# Nanobody variants against the sulfurtransferase subunit TusB

The target was the bacterial sulfurtransferase complex subunit TusB.

Target sequence: MAVLNPNIAGGEVQKKIAVLVRERQSEALRMSLGLILVDDLVDVYVLDRKLQAAGETALHLETLKEMDVQVRTNCRENEGMEYLPADAIALSLPRYDHILAY

Starting nanobody, numbered sequentially: DVQLVESGGGLVQPGGSLRLSCAASGFTDDNFFLGWFRQAPGKEREFIGAILVPTGALFYAISEKGRFTISRDNSKNTLYLQMNSLRPEDTAVYYCAKRDVSYSPRDNRWDYWGQGTLVTVSS

Predicted structure:
Amino acid sequence: MAVLNPNIAGGEVQKKIAVLVRERQSEALRMSLGLILVDDLVDVYVLDRKLQAAGETALHLETLKEMDVQVRTNCRENEGMEYLPADAIALSLPRYDHILAY
Amino acid sequence: DVQLVESGGGLVQPGGSLRLSCAASGFTDDNFFLGWFRQAPGKEREFIGAILVPTGALFYAISEKGRFTISRDNSKNTLYLQMNSLRPEDTAVYYCAKRDVSYSPRDNRWDYWGQGTLVTVSS
Repeated sequence: MAVLNPNIAGGEVQKKIAVLVRERQSEALRMSLGLILVDDLVDVYVLDRKLQAAGETALHLETLKEMDVQVRTNCRENEGMEYLPADAIALSLPRYDHILAY
Repeated sequence: DVQLVESGGGLVQPGGSLRLSCAASGFTDDNFFLGWFRQAPGKEREFIGAILVPTGALFYAISEKGRFTISRDNSKNTLYLQMNSLRPEDTAVYYCAKRDVSYSPRDNRWDYWGQGTLVTVSS
């Protein structure tokens, strides 16, 4: 038998979490990575402004993308992210167990 | 080959401190997580925290209260766990592990594990 996933034997259900990114962009991306490490499902929404993807923020964004995390935006200036209008994003939010706003 | 070797475990009194080391070698990738886990007798393996290479960002389990500190010596490729104010409930085998960043969040897989080092906190 392969190495056991620490969360399988406990029977815990993964939480689905939306992380909304506006002002505290670096902190939001770091929180998103941390939530994944504790076995939660995370979707990231970059709202209303361009992500300032430089330095650590850029590396954390690329890491999230490499982990196949959905990163979406309502701001067309965010190239390389899936665009969704604000209304579509709002309609998706009730499906999450928790919403973290940054 | 990838190797993770823990050391530094032992018997310590409540309130004491220990520093665990994980010597890591054989990696060819430069973007991965190194983490600490523990497993107390009869319990499930528990995540303690991790560091993301190359940024050095640190992540701790939500239950951690600042008693444990993770750090890394890049020159020796060694991960550390500093444990302070130890309690009997901290008694466990402590494991070092590596996770490739390319795995999906749905596949919470850590690819490589050390052999573990036993920490016993008892008066």

All structures and effects on binding were computed rather than measured.

## 1. F33I

Per the model, binding after F33I fell relative to the starting design. In CDR1, F33 had rested against target L37 and M67, whereas the mutant could not be placed reliably. The aromatic ring may have covered this hydrophobic patch better than isoleucine could. F33 was retained.

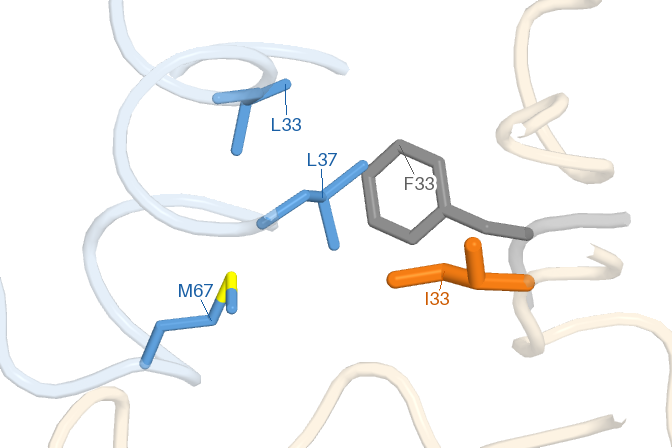
F33I beside target L33, L37 and M67, with the old side chain gray, the new one orange and target residues blue. In every panel, a dashed line is a polar contact in that particular model; the description keeps to bonds found in a majority of the models.

## 2. A50I+N108E

Given A50I+N108E, the binder was expected to bind far worse, and the pair was dropped. A50 in CDR2 had grazed target L37, while N108 in CDR3 had packed against and hydrogen-bonded to target D39. No dependable complex emerged. Crowding by isoleucine and repulsion between glutamate and target D39 were both plausible, but could not be separated.

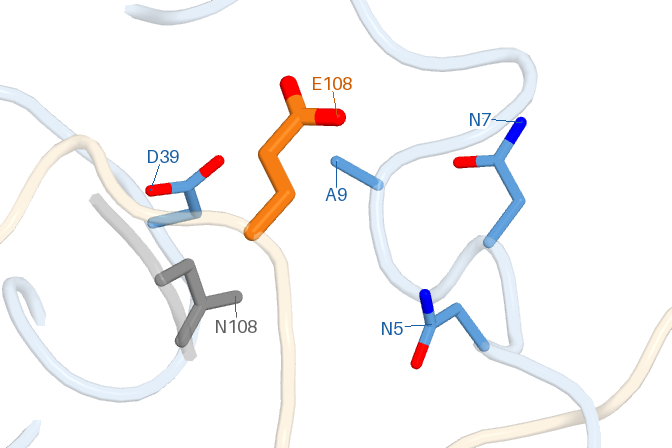
N108E with target N5, N7, A9 and D39.

## 3. F33Y+S102D

With F33Y+S102D, predicted binding was severely compromised, so the starting design remained the current lead. Originally, F33 had met target L37 and M67, and S102 in CDR3 had brushed target E66. The candidate's placement was uncertain. A hydroxyl in a hydrophobic patch, a new acid near target E66, or both may have been responsible.

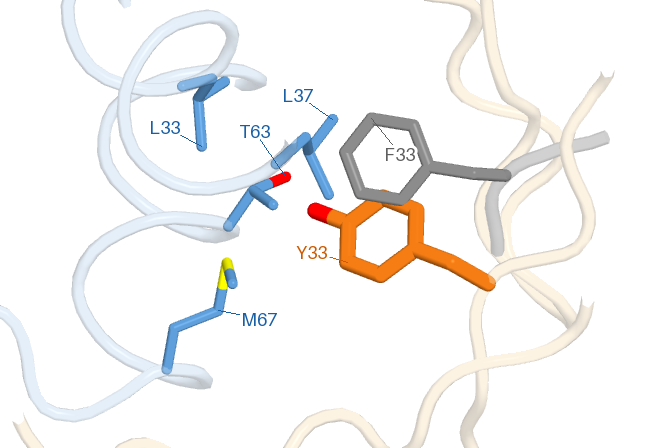
F33Y with target L33, L37, T63 and M67.

## 4. P105A

P105A was predicted to enhance affinity greatly, and this candidate became the current lead. Like proline, alanine at this CDR3 position lay against target I36, but the binder shifted and A105 formed a backbone-to-backbone hydrogen bond with target M67. Proline restricts the main chain and lacks an amide hydrogen, so its removal probably allowed the loop to pair with the target backbone.

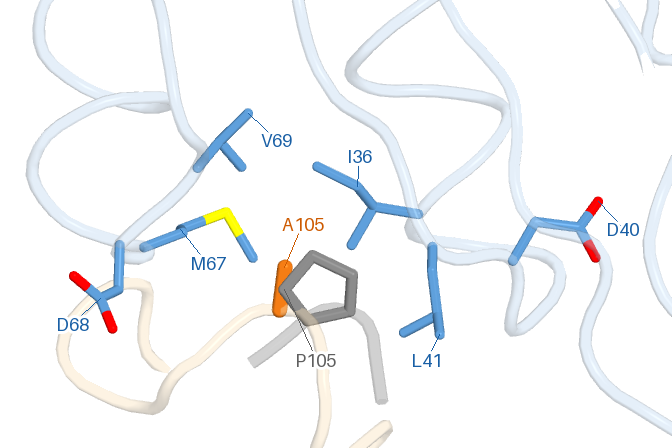
P105A with target I36, D40, L41, M67, D68 and V69.

## 5. S104N

Modelled binding after S104N declined relative to the current lead, and serine was kept. S104 in CDR3 had only skimmed target M67 and D68. Asparagine hydrogen-bonded to target D68, and binder L58 gained contact with target M1. These added contacts did not explain the decline.

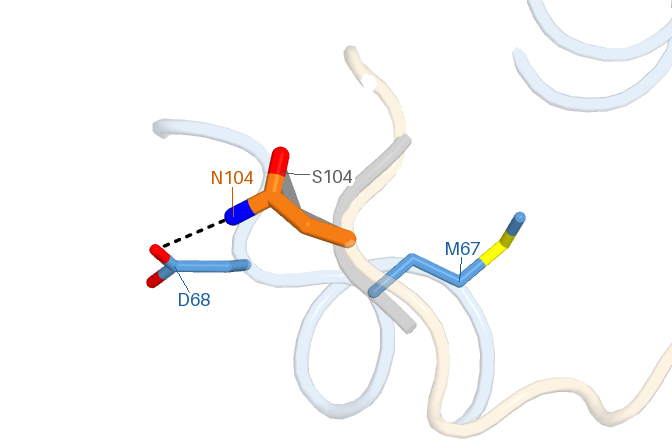
S104N with target M67 and D68.

## 6. Y103I

Given Y103I, the binder was expected to bind better, and the mutation was carried forward with P105A. Both side chains at this CDR3 position made only marginal contact with target M67, leaving the gain unexplained. The β-branched isoleucine might have favored a suitable loop conformation.

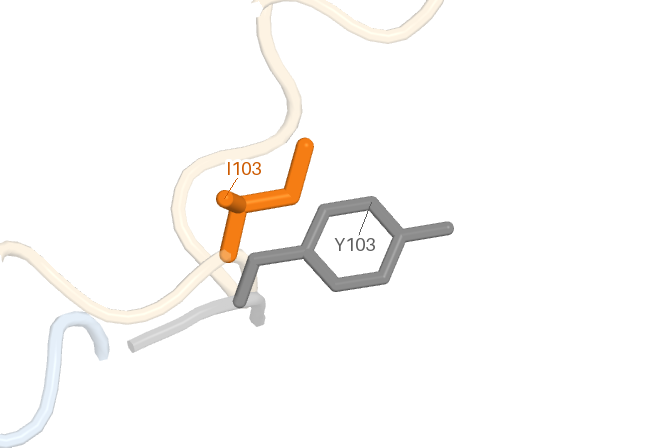
Y103I, with no target residue near enough to be drawn.

## 7. V101Y

With V101Y, computed binding was heavily compromised, and valine was retained. Both residues at this CDR3 position packed against target T63 and E66, but binder T55 lost its packing against target H60. The much larger tyrosine may have overfilled the site and disturbed the fit of CDR2.

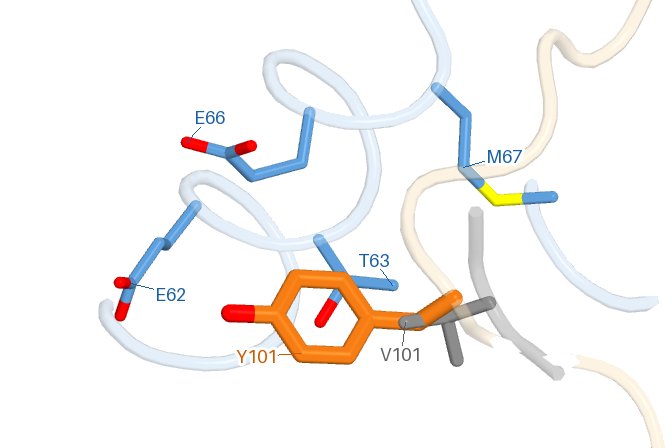
V101Y with target E62, T63, E66 and M67.

## 8. P54S

P54S was predicted to preserve affinity, leaving the current lead unchanged. Neither residue at this CDR2 position engaged the target consistently. Nearby, the backbone of binder L58 gained a hydrogen bond to target R30, while binder T55 lost its packing against target E56 and H60 and its hydrogen bond to the latter. These changes may have roughly cancelled.

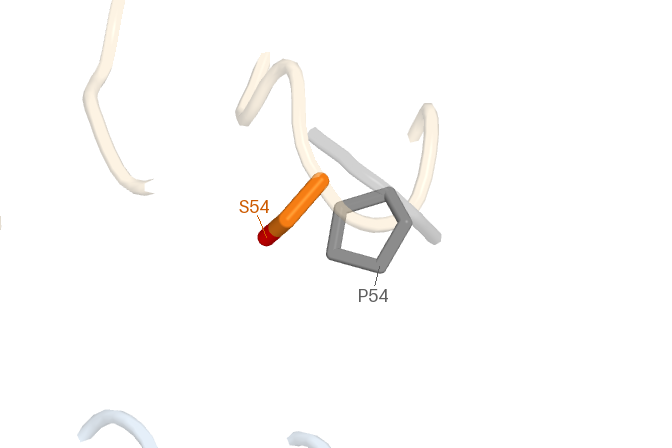
P54S, with no target residue within drawing range.

## 9. A57S

Per the model, binding after A57S stayed about level, and the mutation was not adopted. A57 in CDR2 had lightly touched target R30 and H60, whereas serine hydrogen-bonded to that histidine. The bond perhaps only repaid the cost of removing water from the hydroxyl.

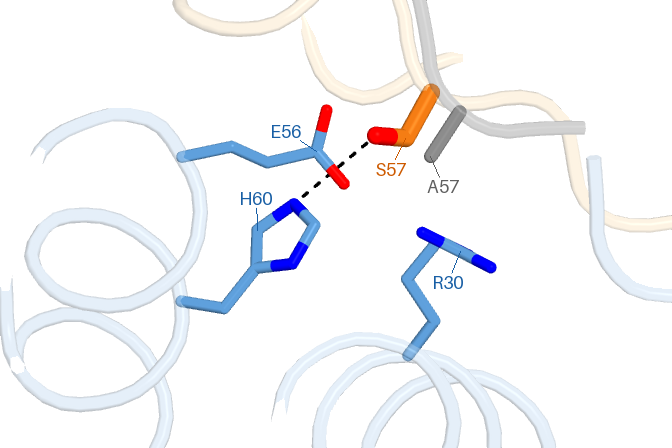
A57S with target R30, E56 and H60.

## 10. A57T+N108G

Given A57T+N108G, the binder was expected to bind much as before, so the current lead stood. Threonine packed against target R30 and H60, which alanine had scarcely reached. Glycine gave up the hydrogen bond and most of the contact that N108 had made with target D39. Binder L58 and T55 gained and lost the same contacts as in candidate 8. A benefit at position 57 may have offset a cost at position 108.

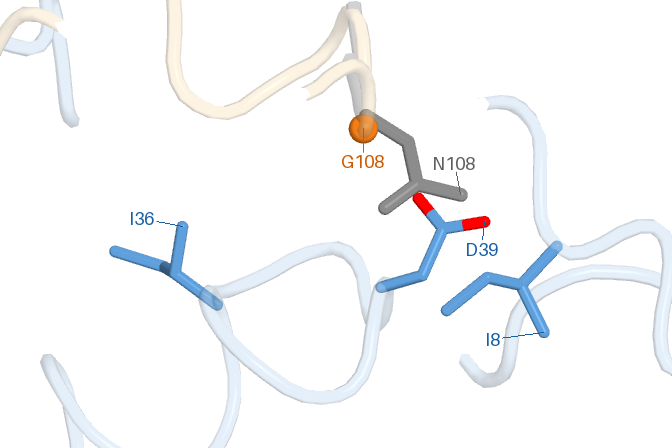
N108G with target I8, I36 and D39.

## 11. S104W

With S104W, predicted binding was greatly impaired, and serine again stayed. Tryptophan found no stable contact to replace serine's light touch on target M67 and D68. Neighboring binder A105 also lost both its packing against target I36 and its backbone hydrogen bond with target M67. The bulky indole probably displaced this part of CDR3.

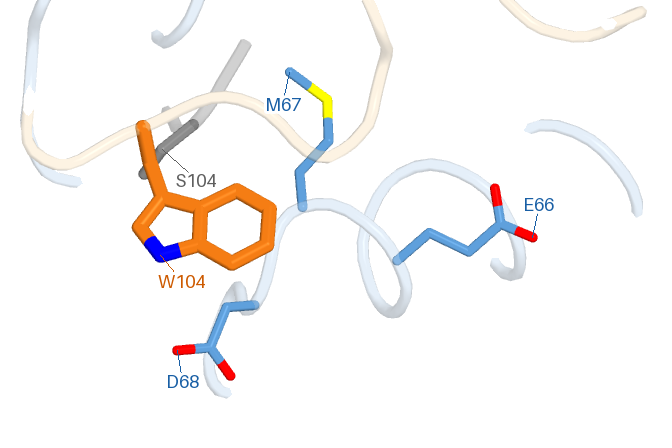
S104W with target E66, M67 and D68.

## 12. P54S+A57T

P54S+A57T was predicted to enhance affinity, and both mutations joined Y103I+P105A in the current lead. S54 made no lasting target contact, while T57 turned alanine's glancing contact with target R30 and H60 into firm packing. Binder L58 and T55 changed contacts as in candidates 8 and 10, so that exchange alone did not explain the gain.

Because P54S alone had been neutral, threonine appeared to help, at least alongside S54. Its methyl group may have supplied packing that neither alanine nor serine offered at position 57. Whether S54 was needed remained unresolved.

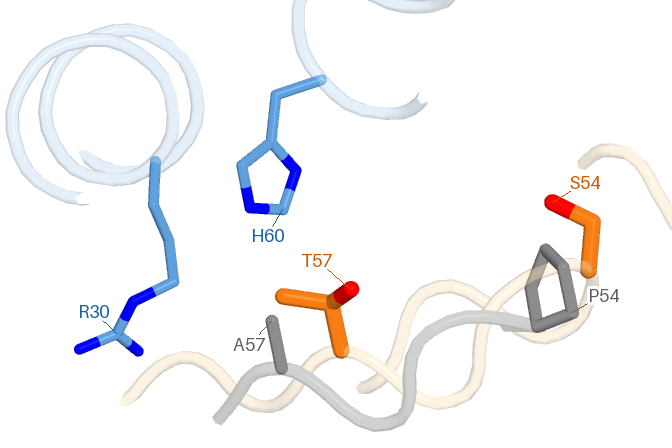
P54S+A57T with target R30 and H60.

## 13. D107E

Modelled binding after D107E moved neither up nor down appreciably, and aspartate was kept. Neither acid at this CDR3 position held a steady contact with the target, which may explain the tolerance. The binder shifted and its N108 reached target N5, without evident benefit.

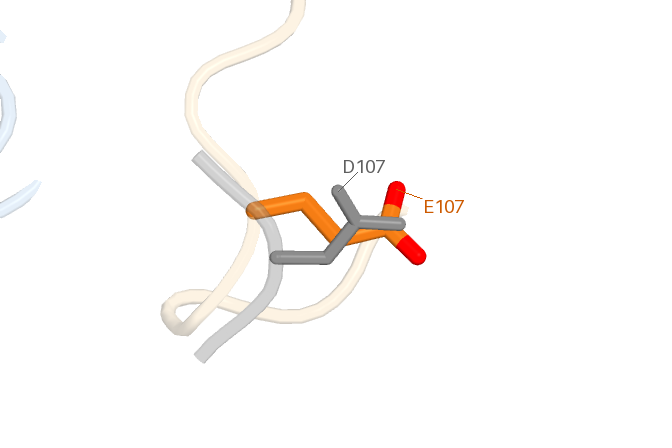
D107E, with no target residue close enough to show.

## 14. S102T

Given S102T, the binder was expected to bind about equally well, and the mutation was set aside. Both residues merely brushed target E66, suggesting that the added methyl group in CDR3 had little surface to cover.

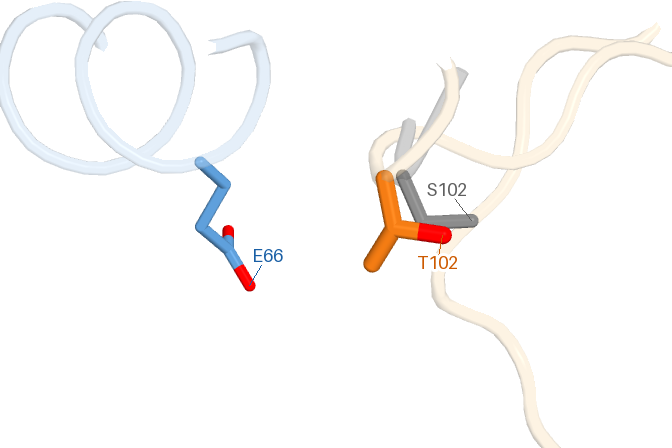
S102T with target E66.

## 15. R99K+A105M

With R99K+A105M, computed binding was compromised, and neither CDR3 mutation was kept. R99 had grazed target I36, L37 and M67, whereas lysine packed against M67. Binder M105 retained alanine's contacts with target I36 and M67 and also reached target L41, V42 and V69. Binder S104 gained a hydrogen bond to target D68, but binder L52 lost its packing against target T63. That loss may have outweighed the gains, although neither mutation could be blamed individually.

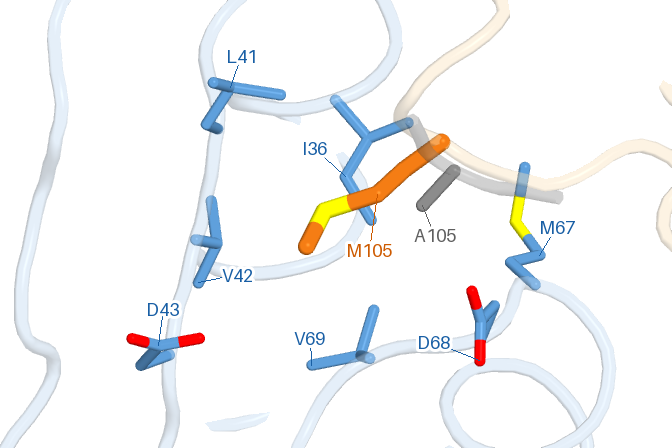
A105M with target I36, L41, V42, D43, M67, D68 and V69.

## 16. R106N

R106N was predicted to preserve affinity, and the current lead was unchanged. Arginine at this CDR3 position had made faint contact with target L41, D43 and Q70, of which asparagine kept only the first. The positive charge therefore appeared to contribute little, despite the nearby target aspartate.

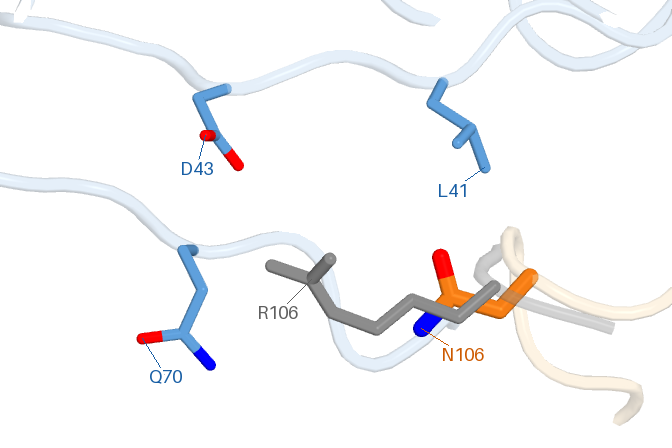
R106N with target L41, D43 and Q70.

## Final design and target preferences

The best design overall was candidate 12, which carried P54S+A57T+Y103I+P105A. Its interface was modelled with confidence, and it was predicted to bind far better than the starting nanobody.

Final sequence: DVQLVESGGGLVQPGGSLRLSCAASGFTDDNFFLGWFRQAPGKEREFIGAILVSTGTLFYAISEKGRFTISRDNSKNTLYLQMNSLRPEDTAVYYCAKRDVSISARDNRWDYWGQGTLVTVSS

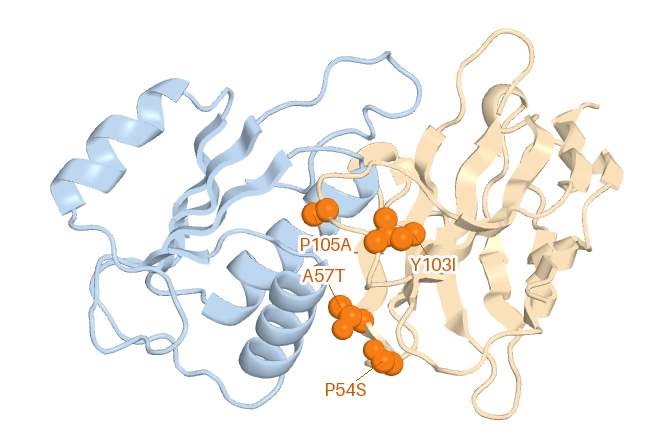
The final complex, with the target pale blue, the binder pale orange and the side chains that differ from the start as orange spheres.

The predictions favored an aromatic surface around target L37, supplied by binder F33, F47, F59 and W110. Binder L52 and V101 added aliphatic packing against target T63. Hydrogen bonds linked binder N31 to target E66, binder N108 to target D39, binder E44 to the backbone of target G10 and G11, and the binder L58 backbone to target R30.

In the binder's loops, the predictions favored compact side chains: alanine at 105, lying against target I36 and pairing with the target M67 backbone, serine at 104, and valine at 101. They also preferred isoleucine over tyrosine at 103 and, alongside S54, threonine at 57 against target R30 and H60. Binder positions 102, 106 and 107 tolerated the single substitutions tried.

The predictions disfavored proline at binder position 105, isoleucine at 33, and the larger residues tried at 101 and 104. New acids near target D39 or E66 were also suspect, although they appeared only in paired mutations. Extra contacts alone did not ensure better predicted binding, particularly when existing packing was lost.